Antibody Fv variants against a P2-like prophage tail protein X-like protein

Target, the tail protein X-like protein from Pseudomonadota: MATYRAKEGEMVDEICQLYYGRTQGVVERVYAANRGLAALGPRLPAGTLVELPEVEGEVVESRRVKVPWSQEQ

Starting Fv: VH: QVQLVQSGAEVKKPGASVKVSCKASGYTSTDYRIHWVRQAPGQGLEWMGYIHFKNGVTKYNEKFKGKATMTSDTSASTAYMELSSLRSDDTAVYYCARSDLRLFSFEYWGQGTTVTVSS VL: DIVMTQSPSTLSASVGDRVTITCKASQSVSIYVAWYQQKPGKAPKLLISDATNLQSGVPSRFSGSGSGTEFTLTISSLQPDDFATYFCQQSYSYPLTFGQGTKLEIK

Backbone model:
Amino acid sequence: MATYRAKEGEMVDEICQLYYGRTQGVVERVYAANRGLAALGPRLPAGTLVELPEVEGEVVESRRVKVPWSQEQ
Amino acid sequence: QVQLVQSGAEVKKPGASVKVSCKASGYTSTDYRIHWVRQAPGQGLEWMGYIHFKNGVTKYNEKFKGKATMTSDTSASTAYMELSSLRSDDTAVYYCARSDLRLFSFEYWGQGTTVTVSS
Amino acid sequence: DIVMTQSPSTLSASVGDRVTITCKASQSVSIYVAWYQQKPGKAPKLLISDATNLQSGVPSRFSGSGSGTEFTLTISSLQPDDFATYFCQQSYSYPLTFGQGTKLEIK
Repeated sequence: MATYRAKEGEMVDEICQLYYGRTQGVVERVYAANRGLAALGPRLPAGTLVELPEVEGEVVESRRVKVPWSQEQ
Repeated sequence: QVQLVQSGAEVKKPGASVKVSCKASGYTSTDYRIHWVRQAPGQGLEWMGYIHFKNGVTKYNEKFKGKATMTSDTSASTAYMELSSLRSDDTAVYYCARSDLRLFSFEYWGQGTTVTVSS
Repeated sequence: DIVMTQSPSTLSASVGDRVTITCKASQSVSIYVAWYQQKPGKAPKLLISDATNLQSGVPSRFSGSGSGTEFTLTISSLQPDDFATYFCQQSYSYPLTFGQGTKLEIK
């Protein structure tokens, strides 16, 4: 479980994309972990604390495919 | 104790590429971001973007899209930044720095890597 | 992009002086401003986060204040170790931006 502080105008799906690498299957989990978050509207005020739960099944690193050009140099 | 150690100084000709490394140690969590900040000679600091070390997801300052490519290797605890198509105005000190998810202030900095682009 | 403008660009002062450096944002950034000290040939060092929060190990003569668009860094009694360049930085919105810097020189 991690706590993220939103930048002005960030949306939950953008935060999920930046933290989990995806939105599918995680946005709902984030809203469930953050009661009242949806009431703030689609674009969050700066300083909104967002709890980021660990998600089952597809762990964050499994969504990142090993990219050949990112190998150690 | 968190420490960031960067690769050594580079001298390059225009048109070349350079890849700067930033090795992290002392981590007990992977929920940190490695930012890259440049400082041209006698100039201020300019944020280039970050990579989320745990998952490899990047956020670029639009100014540096296409110039900089940020990658990470969690097994080597190392972040990389590659600069392509170097020009003389890419001459600068390039810092890596770490922030947590809450503050986006940079508590830990690498020592900097000087990249000099000259013919 | 949010422009952070520091004043003065250069400040000459003597040991023991009280000095104030100002940072003005082009729009409100709430309290999300950090201050850094940088000495020649060295990486920046974080002094203050969230406008007023002194970092561990930073001497208490350093303090920060402000919210919205105007922020100050104050050194209550200048010491020889404090001659450096100081930067403010906002984390309110992307891209993260720094002020242009204030060089604090010995008078």

The site combined a target strand (A2 to R5), the following loop (K7, E8, E10), a helix carrying L18 and Y19, and nearby A46 and G47. Initially, CDR-H3 lay along the strand, the other VH loops met the helix, and VL covered R5, K7, E8, A46 and G47. Numbering is sequential along each chain. Binder residues are marked VH or VL, and unmarked residues are the target's. All structures and binding outcomes here were computed, not measured.

Trial 1 changed R to I at VH position 102, and computed binding rose sharply over the start. The arginine had packed against T3 and hydrogen-bonded to R5 through its backbone. Isoleucine did both and also packed against R5, while the pose shifted and VH L101 left Y19. A compact hydrophobic side chain probably suited the strand better than a positive charge beside R5. This variant became the reference.

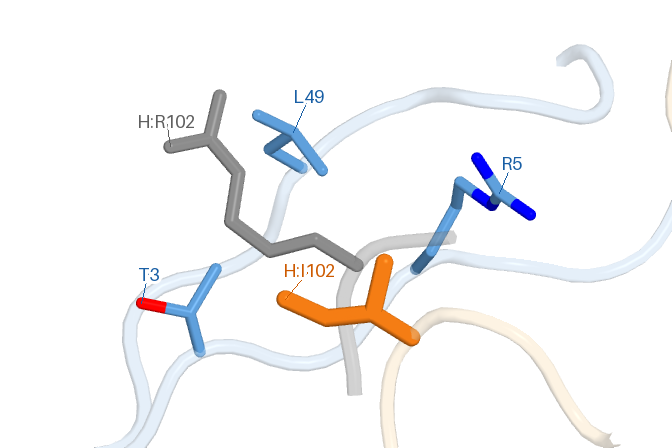
R to I at VH position 102, with the old side chain gray, the new one orange, and target T3, R5 and L49 blue. Throughout, dashed lines are the polar contacts of just the one model drawn; the discussion ignores those that don't recur across predictions.

Trial 2 combined Y to D at VH position 27 with L to D at VH position 101. Computed binding went down. VH position 27 had no steady contact either way. VH D101 kept the backbone pairing with R5 and packing on Y4, but lost T3 and hydrogen-bonded to Y19, which lost its bonds to VH D31 and VH H52. A charge may have been costly among these tyrosines, though neither replacement was tested alone.

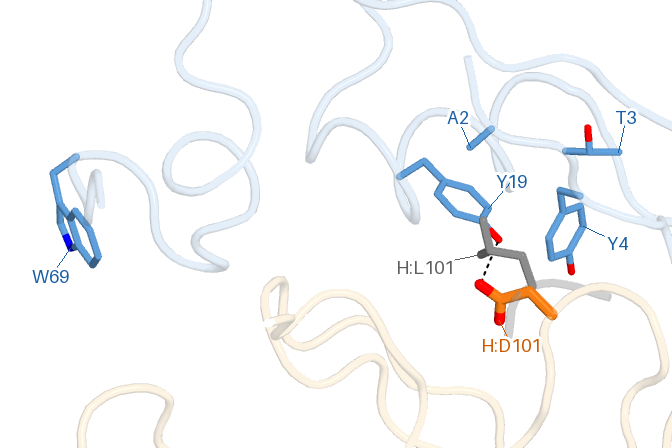
L to D at VH position 101, with target T3, Y4 and Y19.

In trial 3, S to D at VL position 91 raised computed binding. Serine had only grazed K7, whereas aspartate formed a salt bridge with R5, already the partner of VL D50. The pose adjusted, bringing VH L101 against Y19 and VH I102 against Y4. Arginine can engage more than one carboxylate, which plausibly explained the gain. The replacement joined the reference.

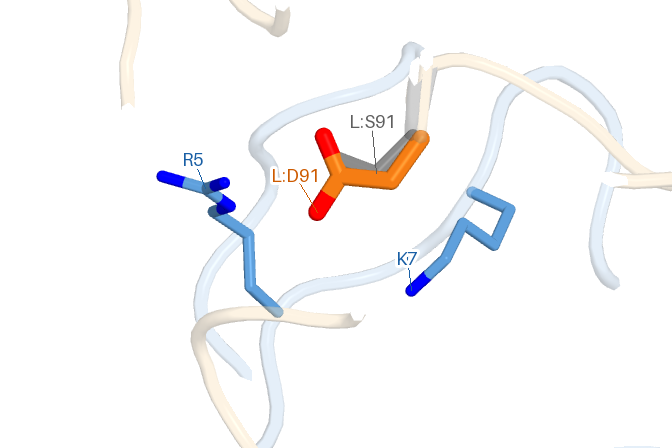
S to D at VL position 91, with target R5 and K7.

Trial 4 paired D to R at VH position 31 with Y to I at VL position 32, and computed binding fell steeply. VH R31 still hydrogen-bonded to Y19. The VL tyrosine had covered R5, A46 and G47, but isoleucine reached only A46. In the shifted pose, CDR-H2 also lost its bonds to the Y19 backbone. Removing the broad ring, reversing the charge, or both could have been responsible.

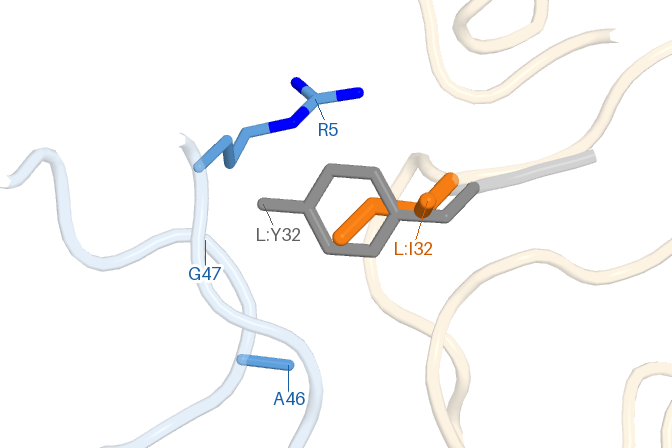
Y to I at VL position 32, with target R5, A46 and G47.

Trial 5, H to F at VH position 52, lowered computed binding. Histidine had rested on Y19 and hydrogen-bonded to the backbone of L18 and Y19. Phenylalanine packed against both, but its ring has no polar atoms to make such bonds. That loss, with thinner CDR-H3 packing, may have outweighed a new salt bridge between VH K54 and E58.

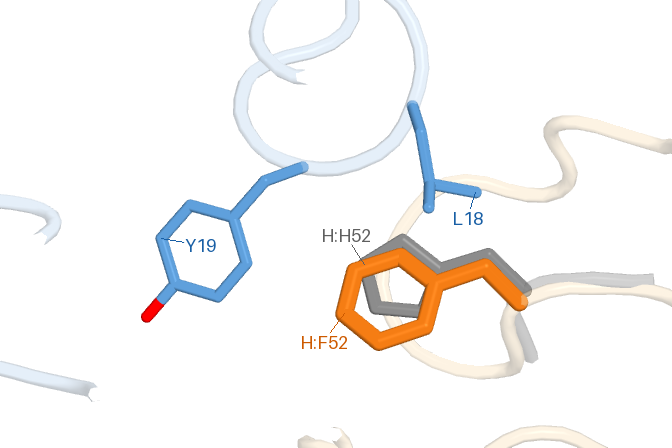
H to F at VH position 52, with target L18 and Y19.

With L to S at VH position 103 in trial 6, computed binding declined. Both side chains only brushed R5, so direct contacts did not explain the result. VH I102 lost its packing on Y4, and VH H52 its bond to the Y19 backbone, suggesting that leucine might have helped hold the loops in place.

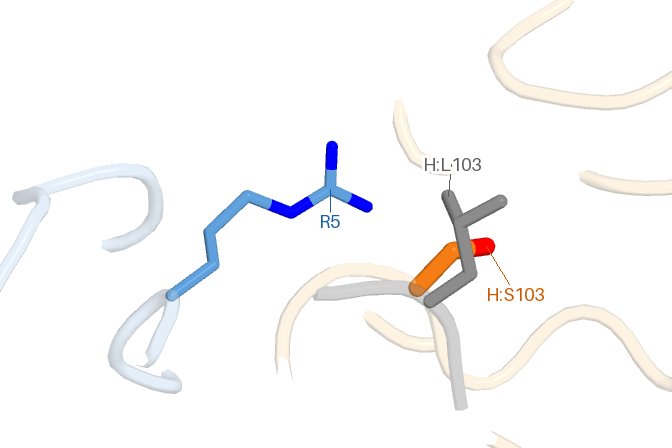
L to S at VH position 103, with target R5.

Trial 7 introduced N to Y at VH position 55 and Y to K at VL position 92. Computed binding dropped far below the reference. VH Y55 traded a hydrogen bond to the Y19 backbone for packing on Y19, Y20 and G21, and VH H52 lost its backbone bonds as the pose moved. VL K92 kept the backbone pairing with E8 and packing on E8 and A46, but not tyrosine's additional hydrogen bond to E8. Extra bulk may have displaced CDR-H2, although the two effects could not be separated.

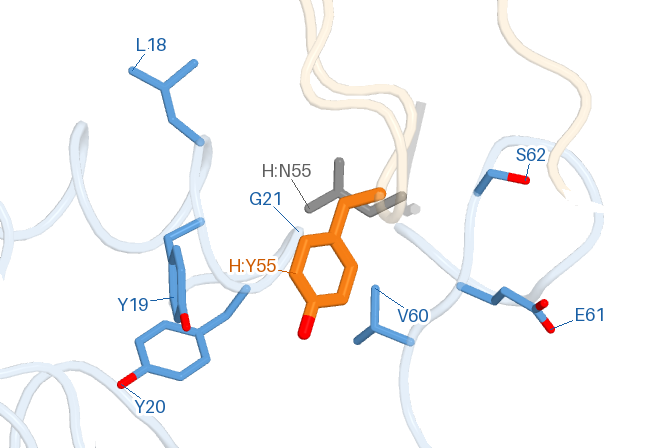
N to Y at VH position 55, with target L18, Y19, Y20 and G21, and the old binder laid onto the new pose.

Trial 8 changed Y to E at VL position 94, sending computed binding sharply down. Tyrosine had lain against K7 and E10. Glutamate gave up that packing and put a negative charge close to E10. Repulsion was a likely cause, and a new salt bridge from VH K59 to E14 did not compensate.

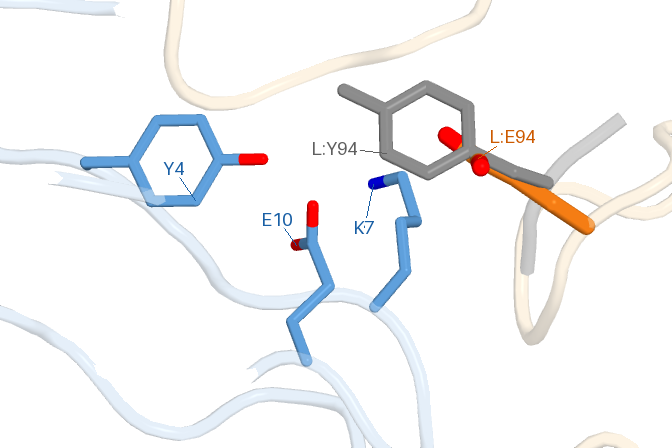
Y to E at VL position 94, with target Y4, K7 and E10.

In trial 9, L to F at VH position 101 brought a large fall in computed binding. Leucine had fitted against T3, Y4 and Y19 while its backbone paired with that of R5. Phenylalanine touched A2 and Y19, and the pairing disappeared. The ring was probably too bulky to let the loop lie close along the strand.

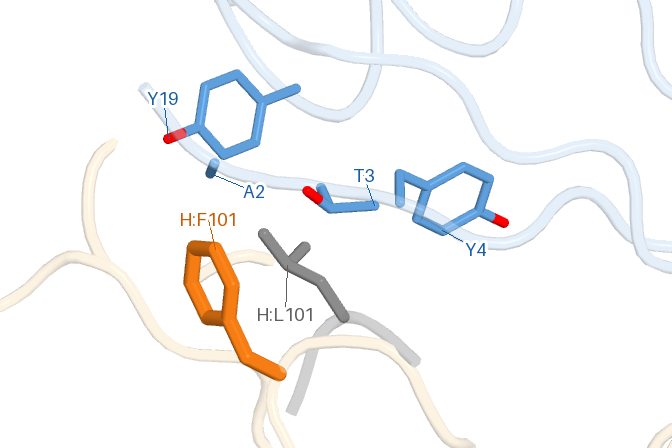
L to F at VH position 101, with target A2, T3, Y4 and Y19.

Trial 10 made the replacement D to Y at VL position 50, and computed binding went down heavily. Tyrosine hydrogen-bonded to R5 and packed against it, but the aspartate's salt bridge was gone, and CDR-H3 lost packing along the strand. A neutral contact appeared to be a poor substitute for a countercharge to this arginine.

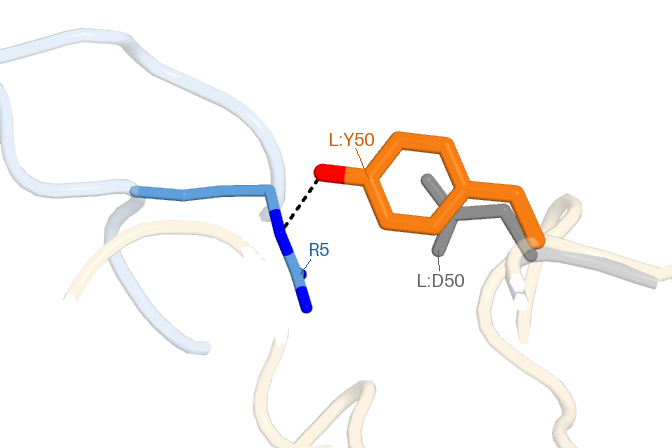
D to Y at VL position 50, with target R5.

Trial 11 joined I to E at VH position 102 with S to N at VL position 93. Computed binding plunged. The isoleucine had packed along T3, Y4 and R5, while the serine had scarcely met K7 and E8. The variant could not be placed reliably, so its contacts were unknown. Losing hydrophobic cover on the strand was a plausible but unisolated cause.

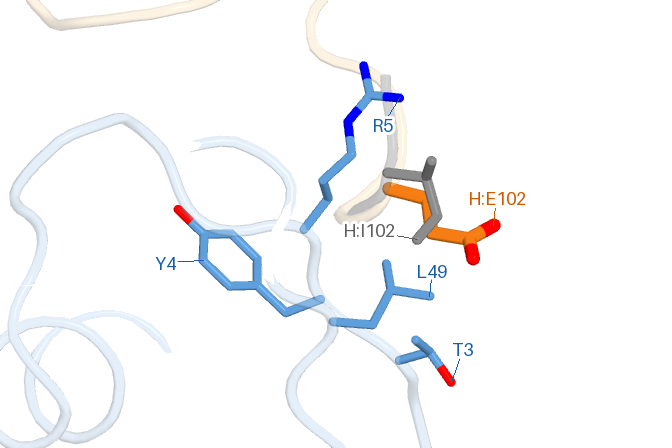
I to E at VH position 102, with target T3, Y4 and R5, and the variant laid onto the earlier pose.

For trial 12, Y to N at VH position 50 came with Y to L at VL position 92, and computed binding ended much lower. VH Y50 had made only glancing contact with L18, whereas VL Y92 had bonded to E8 and packed on E8 and A46. No trustworthy pose emerged to show which missing ring mattered more.

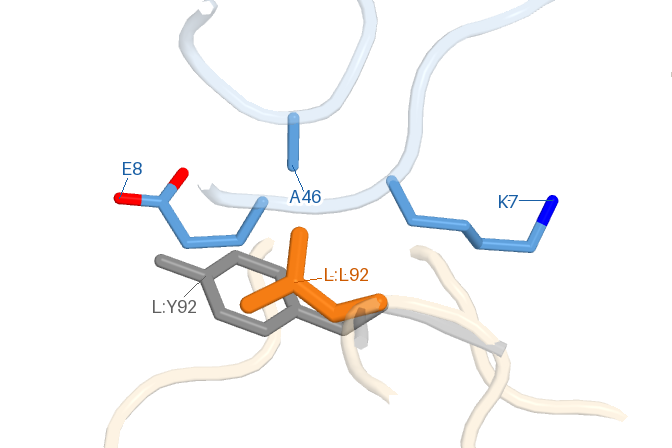
Y to L at VL position 92, with target K7, E8 and A46, and the variant laid onto the earlier pose.

Trial 13 combined R to L at VH position 33 with Y to H at VL position 92. Computed binding went up. VH position 33 stayed peripheral, skimming L18 instead of Y19. VL H92 kept the backbone pairing with E8 and packing on E8 and A46, without the additional hydrogen bond. In the shifted pose, VH Y50 and VH H52 packed on L18 and VH N55 bonded to its backbone, while VH H52 gave up its hydrogen bonds and its packing on Y19. A better fit around L18 may have helped, but neither replacement could be credited alone. Both entered the reference.

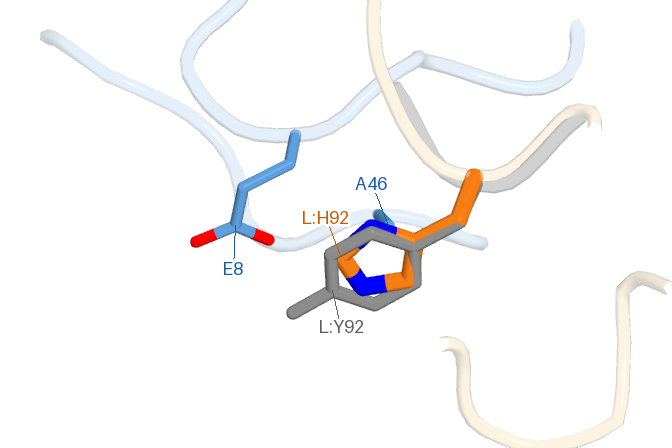
Y to H at VL position 92, with target E8 and A46, and the old binder laid onto the new pose.

Trial 14, L to W at VH position 103, cut computed binding severely. Like leucine, tryptophan hardly touched R5, and it added only marginal contact with K66 and W69. The pose moved and VH F104 came away from Y4. Together with the serine result, this suggested that leucine's size supported the shape of CDR-H3.

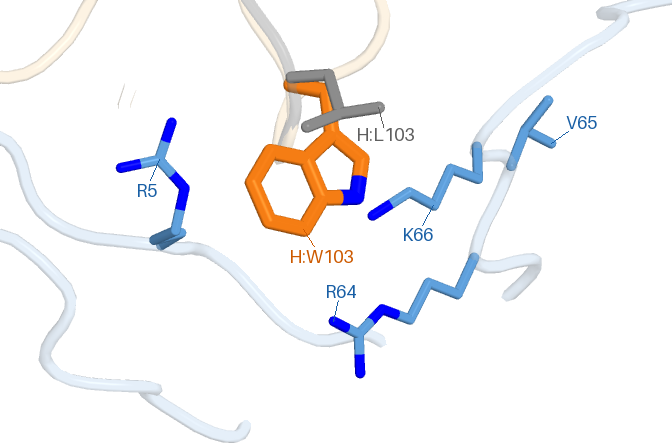
L to W at VH position 103, with target R5, R64, V65 and K66, and the old binder laid onto the new pose.

In trial 15, Y to Q at VL position 94 left computed binding essentially unchanged. Glutamine retained packing on K7 but lost tyrosine's contact with E10 and hydrogen bond to Y4. The ring therefore seemed dispensable, and the fall with similarly sized glutamate more likely reflected charge. The reference kept its tyrosine.

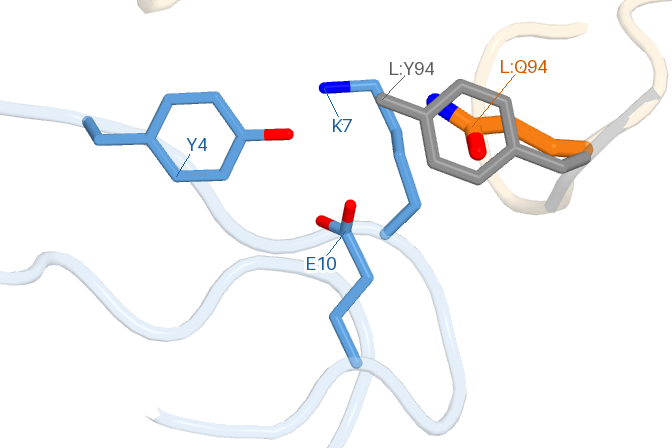
Y to Q at VL position 94, with target Y4, K7 and E10.

The best design came from trial 13, with computed binding far above the start. It carried R to L at VH position 33, R to I at VH position 102, S to D at VL position 91 and Y to H at VL position 92.

Final Fv: VH: QVQLVQSGAEVKKPGASVKVSCKASGYTSTDYLIHWVRQAPGQGLEWMGYIHFKNGVTKYNEKFKGKATMTSDTSASTAYMELSSLRSDDTAVYYCARSDLILFSFEYWGQGTTVTVSS VL: DIVMTQSPSTLSASVGDRVTITCKASQSVSIYVAWYQQKPGKAPKLLISDATNLQSGVPSRFSGSGSGTEFTLTISSLQPDDFATYFCQQDHSYPLTFGQGTKLEIK

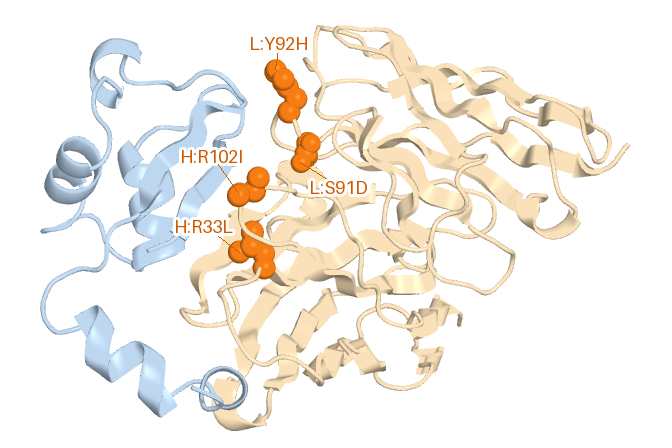
The final complex, with the target pale blue, the binder pale orange, and side chains that differ from the start as orange spheres.

The predictions favored a hydrophobic CDR-H3 lying along the target strand, with leucine at VH position 101 and isoleucine at VH position 102 each bonding to R5 through the backbone. VH F104 covered Y4 and K7, and leucine outperformed both a smaller and a larger residue at VH position 103. Around R5, they favored aspartates at VL positions 50 and 91, with the ring of VL Y32 alongside. At the target loop, histidine or tyrosine at VL position 92 held E8 and A46, and neutral tyrosine or glutamine served at VL position 94. At the helix, the best model used VH D31 and VH N55 for hydrogen bonds and VH Y50, VH H52 and VH V57 for packing on L18.

The predictions argued against arginine at VH position 102, phenylalanine at VH positions 52 and 101, trading the acid at VL position 50 for tyrosine, and a negative charge beside E10. Acids at VH positions 101 and 102 also looked unfavorable, though that evidence came only from paired replacements.